Mutating a minibinder against a DUF2262 domain-containing protein

The target, a DUF2262 domain-containing protein from Bacteroidales, has the sequence MNHIKKLAIALLGRKREYAIKGLGVFHSKVCDWWPNERCGWWCTLQLPSYSAETVIWLDGDTSAPLPRQILDLQVLLENWKSVNERVGSRLPDESRLAHKEEIYASWQNRFYPEEIKLSEKYNNSWEITFTTYDLDYSFSFIWKNNTIQNLILDH

The starting design, a minibinder of 77 residues, has the sequence MTSREELQEVIDTYYEAKASVKKHGKDSRKSRRALRKLLRAMQRYDGEGFPPDDKDKPLMAEIIEFMADNYDFSDLR

The two are predicted to dock like this:
Amino acid sequence: MNHIKKLAIALLGRKREYAIKGLGVFHSKVCDWWPNERCGWWCTLQLPSYSAETVIWLDGDTSAPLPRQILDLQVLLENWKSVNERVGSRLPDESRLAHKEEIYASWQNRFYPEEIKLSEKYNNSWEITFTTYDLDYSFSFIWKNNTIQNLILDH
Amino acid sequence: MTSREELQEVIDTYYEAKASVKKHGKDSRKSRRALRKLLRAMQRYDGEGFPPDDKDKPLMAEIIEFMADNYDFSDLR
Repeated sequence: MNHIKKLAIALLGRKREYAIKGLGVFHSKVCDWWPNERCGWWCTLQLPSYSAETVIWLDGDTSAPLPRQILDLQVLLENWKSVNERVGSRLPDESRLAHKEEIYASWQNRFYPEEIKLSEKYNNSWEITFTTYDLDYSFSFIWKNNTIQNLILDH
Repeated sequence: MTSREELQEVIDTYYEAKASVKKHGKDSRKSRRALRKLLRAMQRYDGEGFPPDDKDKPLMAEIIEFMADNYDFSDLR
């Protein structure tokens, strides 16, 4: 689907909402005239221990996010403590190599998960981005099989 | 939020994103964040139920073109 069509649907299309108990309301846009459109679905959540919302993107059809991806998201959120543990074990070394230890040393107090989305390039994995509440720093990585891959700082 | 307020949010976030892109470039982290905010505002707005009137249509086309030029489509679903 070309990018102009996607943007026109995003602006002028029909709103869809899908409520999931315990997670929130997912939003999408559809155009009934263009059948069989694959749709992105997004929601905002405030995860425990953070002061800002996380945007989460799932794939779906015109009716709902994919049921398998909803389950996978629930597993990810239930295991969020593991995400924090792995970030804590990897980020000190990576920030030291990047000469940014002073920014990332207190990352749990300065950063929140800004965005969580499924990876188009890596099956069964999440792309997760953390950003600062009040600075211009970020880090992102691929979460797969309870491990961090492709950790990138400052972008 | 009313549909009029949703449309105004699209317009306001467009000008914020436009200013950011001019100041920092489209690939900066600030600009990419502003462009993602604009996409969410666009998707929140009920454009079918409350379509833009004739005076707003040129601006809506401008926003679509701006996003086509500046948004990182690896993030678009």

The site combines the target's N-terminal helix, bearing Ile4, Leu7, Ala10 and Leu11, with a neighboring strand surface that presents Trp42, Trp57 and Glu114. The binder's third helix lies against the target helix, its second helix reaches across the strands, and its C-terminal tail runs past target His3 and Lys117. All structures and binding outcomes here come from computation, and none has been measured. Each mutant is made from, and compared with, the best design so far.

D72P, in the binder's tail, is predicted to stabilize the complex. Asp72 has no steady contact with the target and Pro72 only grazes target His3, so direct contact explains little. Proline restricts the backbone and may favor a useful tail conformation. Elsewhere, binder Arg32 and Glu48 gain salt bridges to target Asp154 and Arg14. D72P is carried forward.

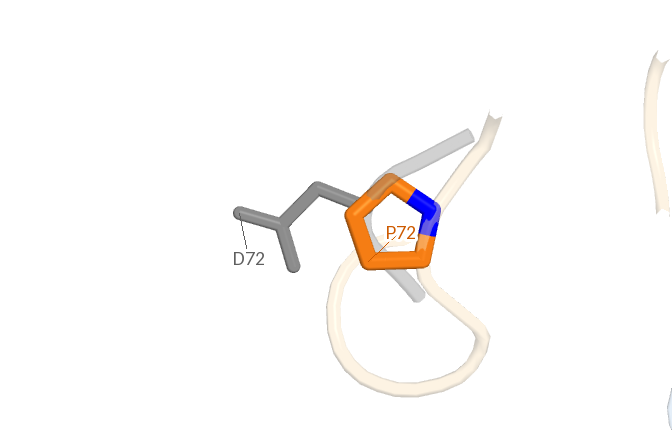
D72P is shown with no target residue close enough to draw; in the close-ups, old side chains are gray, new ones orange and target residues blue. The close-ups each come from a single predicted structure, whose polar contacts are dashed; the text follows the consensus of the predictions, so the two can differ.

Y71R is predicted to destabilize the complex. Tyr71, also in the tail, hydrogen bonds through its backbone to target His3, whereas Arg71 hardly reaches that residue. The aromatic ring may help hold the backbone in position, so Tyr71 stays.

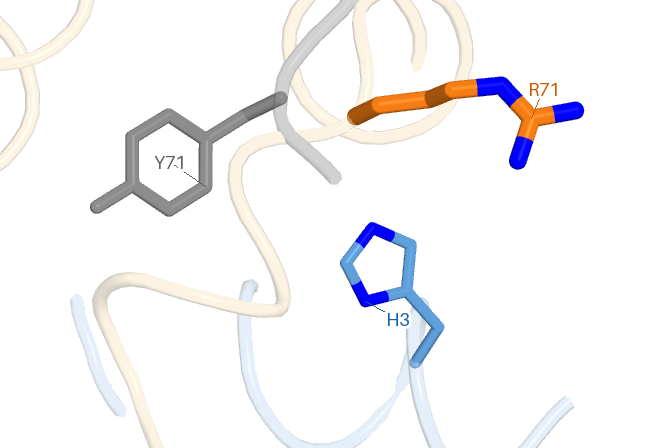
Y71R is shown near target His3, with the old binder laid onto the new pose.

With F73L, predicted stability is essentially unchanged. Phe73 in the tail rests against target His3 and Lys6, and the smaller leucine keeps only His3. The ring's extra reach appears to add little, and the mutation is not adopted.

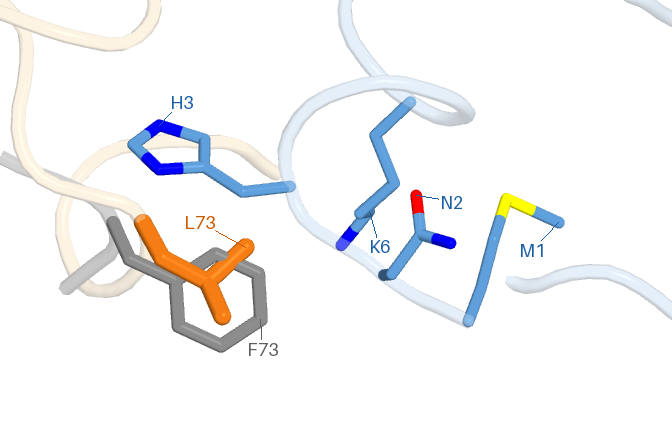
F73L is shown with target Met1, Asn2, His3 and Lys6.

The mutant L39P is predicted to destabilize the complex. Leu39 in the second helix lies against target Trp57, while proline makes no lasting contact. Proline also lacks the amide hydrogen needed for helical hydrogen bonding, so it probably disturbs a helix that carries much of the interface. Consistent with this, binder Arg33 loses its salt bridge to target Glu114.

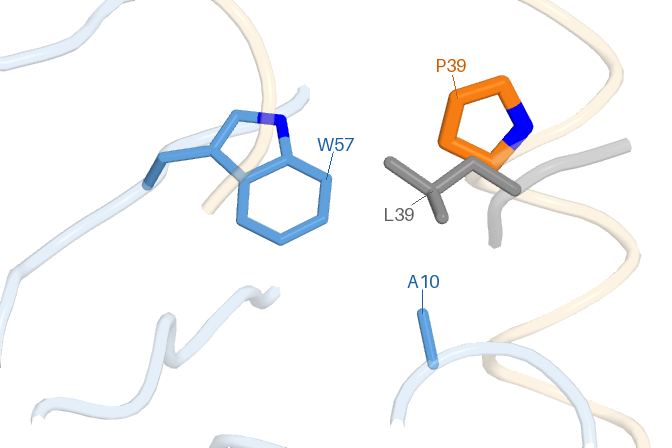
L39P is shown with target Ala10 and Trp57.

Together, R32H and D46L are predicted to destabilize the complex. In the second helix, histidine gives up the salt bridge from Arg32 to target Asp154. In the following loop, Asp46 lies against target Lys15, whereas Leu46 meets target Leu11. The whole pose shifts, and binder Glu6 loses its salt bridge to Lys15. Lost charge pairing is a plausible cost, but the two mutations cannot be judged separately.

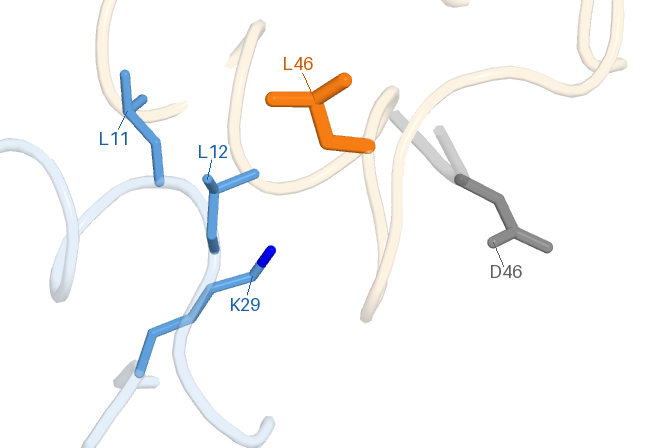
D46L is shown with target Leu11, Leu12 and Lys29, the old binder laid onto the new pose.

For E6K, the prediction is a less stable complex. Glu6 in the first helix forms a salt bridge with target Lys15, and the mutation puts a positive charge beside that same lysine. Binder Arg44 also loses its backbone hydrogen bond to Lys15. Trading attraction for repulsion is the likely cause.

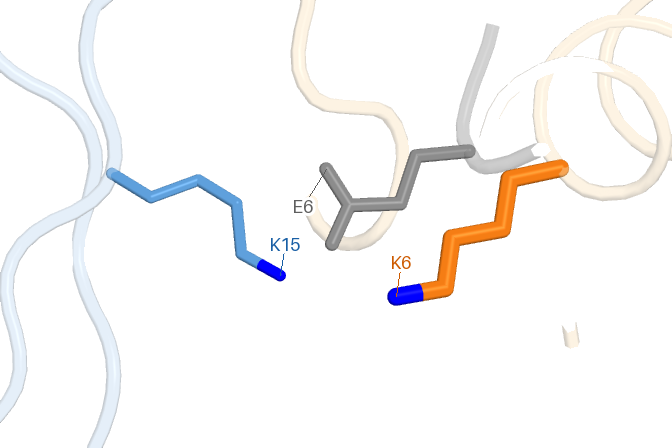
E6K is shown beside target Lys15.

R29F is predicted to stabilize the complex. Arg29, early in the second helix, hydrogen bonds to target Thr131 and pairs with target Asp136. Phenylalanine gives up these bonds and lies across target Thr129, Ser138, Phe139, Ser140, Ile152 and Asp154. Although much of this patch is polar, a broad, rigid ring may cover it more profitably than a flexible charged chain that must shed water to bind. R29F joins D72P in the best design so far.

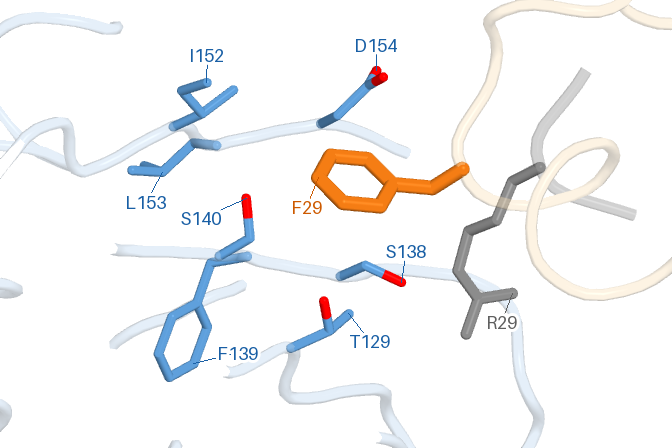
R29F is shown with target Thr129, Ser138, Phe139, Ser140, Ile152, Leu153 and Asp154.

Q43L is predicted to destabilize the complex. Gln43, late in the second helix, lies against target Lys29 and Trp57 and hydrogen bonds to target Trp42. Leucine touches all of these and target Ala10, but its side chain cannot form a hydrogen bond. In this setting the added nonpolar contact apparently fails to repay that loss, and the mutation is set aside.

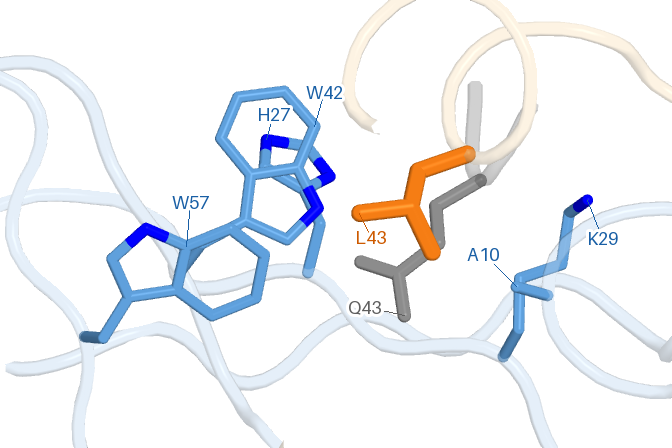
Q43L is shown with target Ala10, His27, Lys29, Trp42 and Trp57.

The combination of L39Y and Q43L is predicted to stabilize the complex. Leu39 lies against target Trp57, whereas Tyr39 meets target Ala10. Leu43, one helical turn away, again trades the glutamine's hydrogen bond for packing against target Ala10, Lys29, Trp42 and Trp57. Between them, binder Arg40 gains salt bridges to target Glu114 and Glu115. Since Q43L alone is unfavorable, adding tyrosine makes the difference, perhaps by completing a nonpolar cluster around the leucine. L39Y is not tested alone, so whether it needs Leu43 is unknown. Both mutations are carried forward.

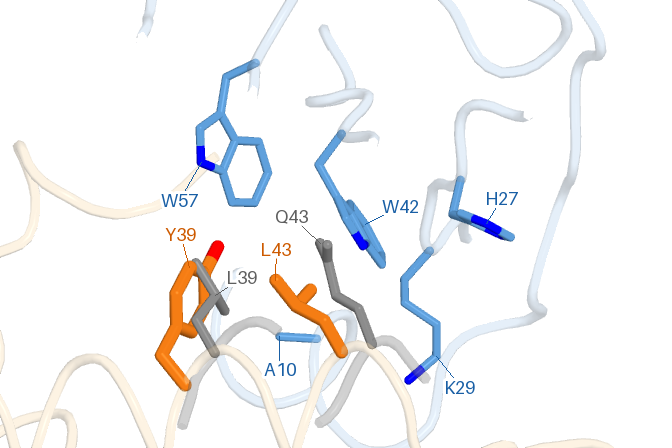
L39Y and Q43L are shown with target Ala10, His27, Lys29, Trp42 and Trp57.

The reversion F29R is predicted to destabilize the complex. In the best design so far, Phe29 covers target Asp136, Tyr137, Ser138, Asp154 and His155. Arginine forms a salt bridge with Asp136 and hydrogen bonds to Thr131, Ser138 and the Tyr137 backbone of the target. Even this polar network seems worth less than the ring's packing, in agreement with R29F.

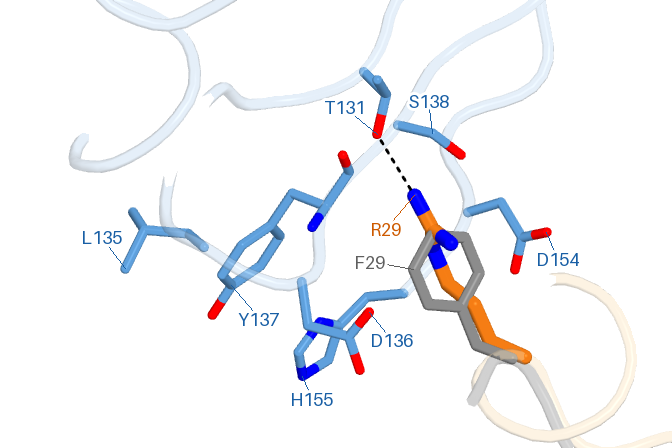
F29R is shown with target Thr131, Leu135, Asp136, Tyr137, Ser138, Asp154 and His155.

Y45F leaves predicted stability about where it was. In the loop after the second helix, either ring rests on target Leu11, and the backbone hydrogen bond to target Lys29 persists. The hydroxyl appears dispensable, but removing it brings no gain, so Tyr45 remains.

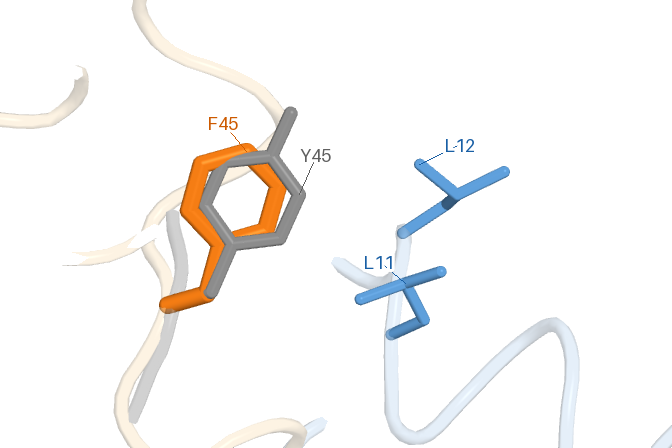
Y45F is shown with target Leu11 and Leu12.

With L76E, the complex is predicted to be destabilized. Leu76 in the tail nestles against target His3, Lys6 and Leu7, while glutamate offers only a hydrogen bond to His3. Binder Tyr71 and Arg77 also lose their backbone hydrogen bonds to the target. This suggests that the nonpolar side chain anchors the tail on both sides of it.

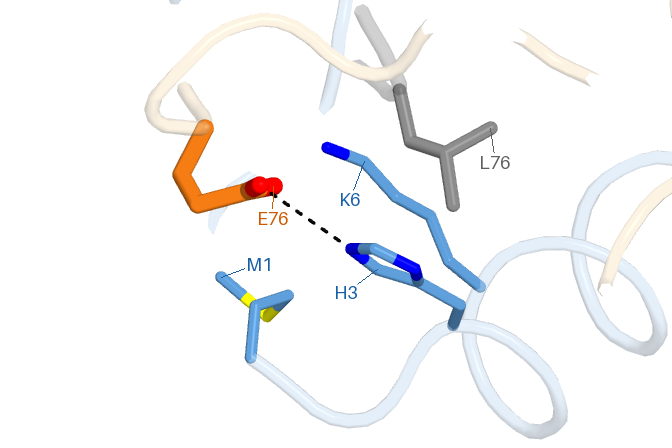
L76E is shown with target Met1, His3 and Lys6, the old binder laid onto the new pose.

Y39F and R77H together are predicted to destabilize the complex. Phe39 keeps the tyrosine's contact with target Ala10 and adds target Trp57. At the binder's C-terminus, Arg77 lies along target Trp57 and Lys117 and shares a backbone hydrogen bond with target Gly40. His77 retains these, adds a backbone hydrogen bond to target Lys6 and removes the like charge beside Lys117. The contacts do not explain the loss, and neither mutation can be singled out.

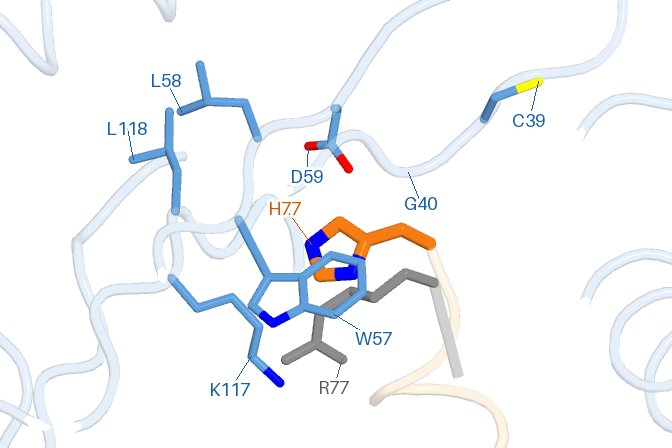
R77H is shown with target Cys39, Gly40, Trp57, Leu58, Asp59, Lys117 and Leu118.

D75E has no appreciable effect on predicted stability. Asp75 in the tail only brushes target Lys117, and the longer glutamate forms a salt bridge with it. Water may compete well enough for both charges to cancel the benefit. Asp75 is retained.

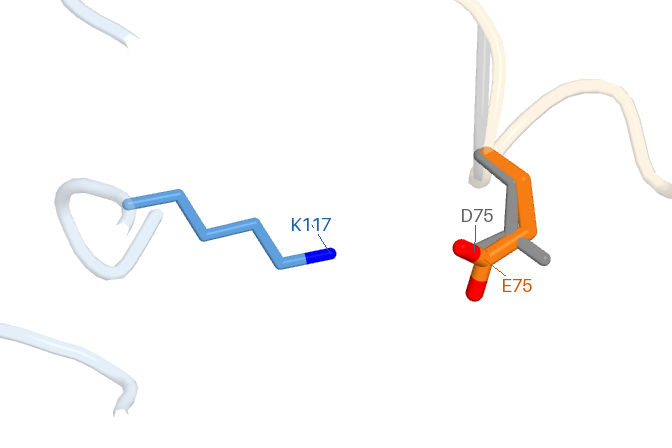
D75E is shown beside target Lys117.

The mutant carrying G47L and I64M is predicted to destabilize the complex greatly. Gly47, in the loop after the second helix, barely meets target Leu11, Leu12 and Gly13, while leucine presses against Leu11 and Leu12. In the third helix, Ile64 fits against target Ile4, Ala8 and Leu11, but methionine touches Leu7 and Leu11 instead. The loop may need glycine's backbone freedom, or the target helix may favor isoleucine's branched shape. This mutant cannot distinguish the two explanations.

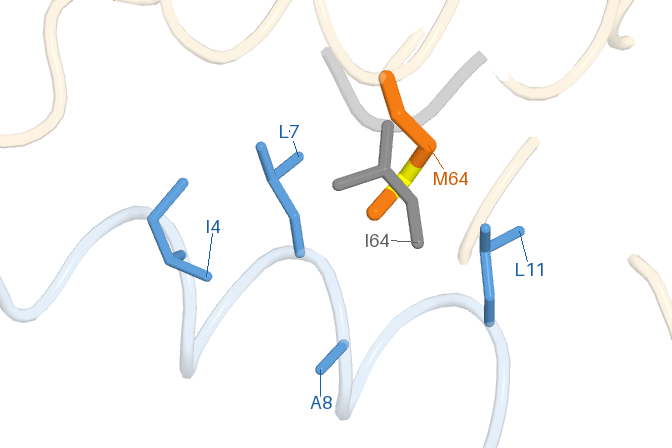
I64M is shown with target Ile4, Leu7, Ala8 and Leu11.

F29N is predicted to destabilize the complex. Asparagine hydrogen bonds to the backbone of target Asp136 and still touches target His155, but it gives up the ring's packing on target Tyr137, Ser138 and Asp154. As with arginine, polar bonding seems a poor substitute for a broad, flat surface.

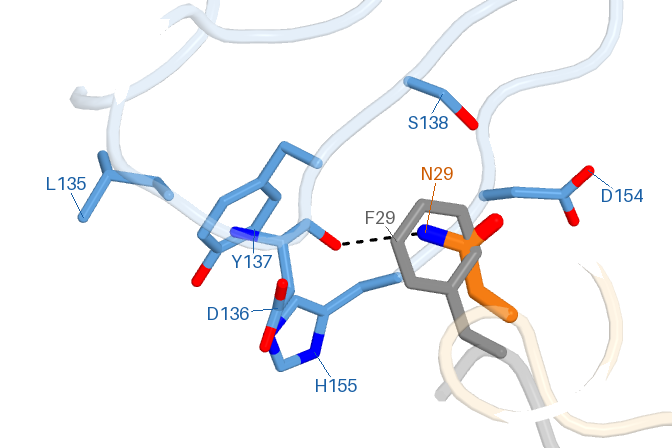
F29N is shown with target Leu135, Asp136, Tyr137, Ser138, Asp154 and His155.

For F73A, the predicted complex is about as stable as before. Phe73 now touches target Asn2, His3 and Lys6, and alanine reaches only His3. Together with F73L, this suggests that a side chain can make visible contacts yet contribute little. Phe73 stays, since nothing is gained.

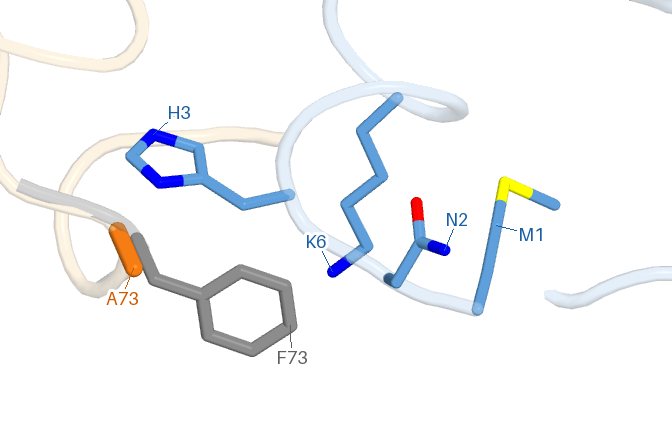
F73A is shown with target Met1, Asn2, His3 and Lys6.

R77F is predicted to cause a large destabilization. Like Arg77, phenylalanine lies against target Trp57 and Lys117, and it removes the like-charge pairing, but the backbone hydrogen bond to target Gly40 becomes mere packing. Losing that bond may contribute, although the His77 double mutant keeps it and still fares worse. Arginine's long, flexible chain may fit here better than either ring.

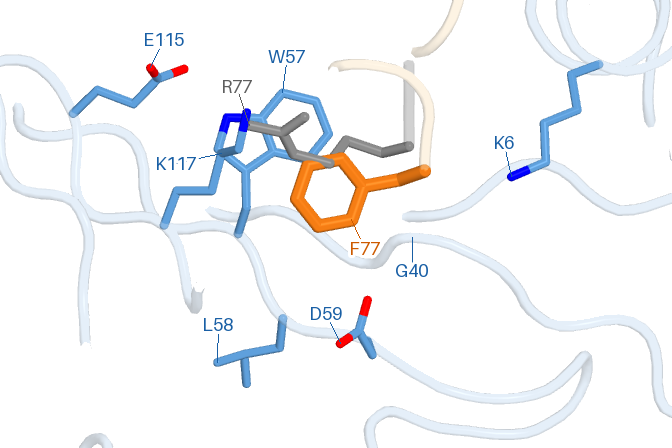
R77F is shown with target Lys6, Gly40, Trp57, Leu58, Asp59, Glu115 and Lys117.

F29M combined with E48D is predicted to destabilize the complex. Of the patch covered by Phe29, methionine touches only target Asp136. In the loop after the second helix, Asp48 keeps the glutamate's contact with target Arg14 and adds a backbone hydrogen bond to target Leu12. Reduced coverage at position 29 would fit the other substitutions there, but an effect of E48D cannot be excluded.

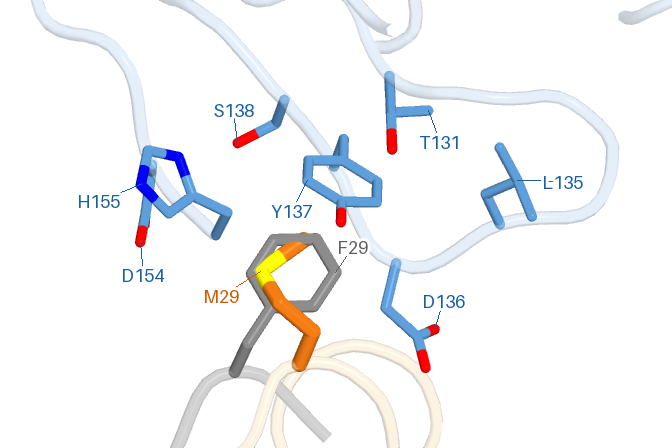
F29M is shown with target Thr131, Leu135, Asp136, Tyr137, Ser138, Asp154 and His155.

The best design overall carries R29F, L39Y, Q43L and D72P. Its complex is predicted to be far more stable than that of the starting design, and its interface is modelled with confidence. Its sequence is MTSREELQEVIDTYYEAKASVKKHGKDSFKSRRALRKLYRAMLRYDGEGFPPDDKDKPLMAEIIEFMADNYPFSDLR

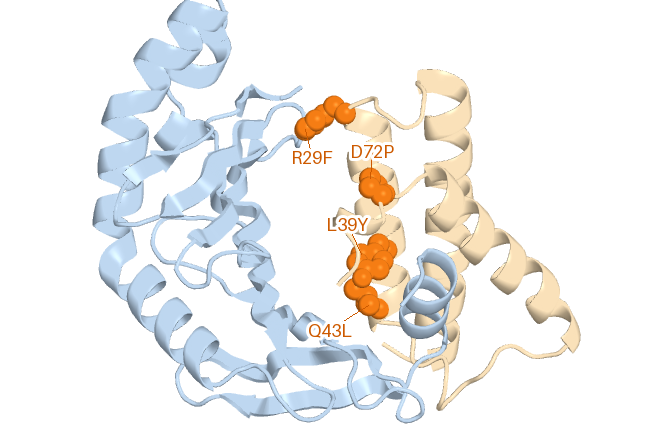
The whole final complex is shown with the target in pale blue, the binder in pale orange and the side chains that differ from the start as orange spheres.

Against this target, the predictions favor a nonpolar core flanked by complementary charges. Binder Met42, Tyr45, Met60, Ile64 and Met67 cover the target's N-terminal helix, though most are not tested individually. Tyr39 and Leu43 are favored as a pair where target Ala10 meets Trp42 and Trp57. Position 29 favors an aromatic ring over the patch around target Ser138 and Asp154. Around this core, an acid at position 6 suits target Lys15, and binder Arg32, Arg36 and Arg40 pair with target Asp154, Glu114 and Glu115. In the tail, the predictions favor Tyr71, Pro72, a nonpolar Leu76 and Arg77, while position 73 tolerates smaller side chains, and positions 45 and 75 accept conservative changes.

The predictions disfavor proline within the second helix, a positive charge facing target Lys15, arginine or asparagine at position 29, Leu43 while Leu39 remains, and an acid at position 76. The largest predicted losses come from phenylalanine at position 77 and from changing Gly47 and Ile64 together.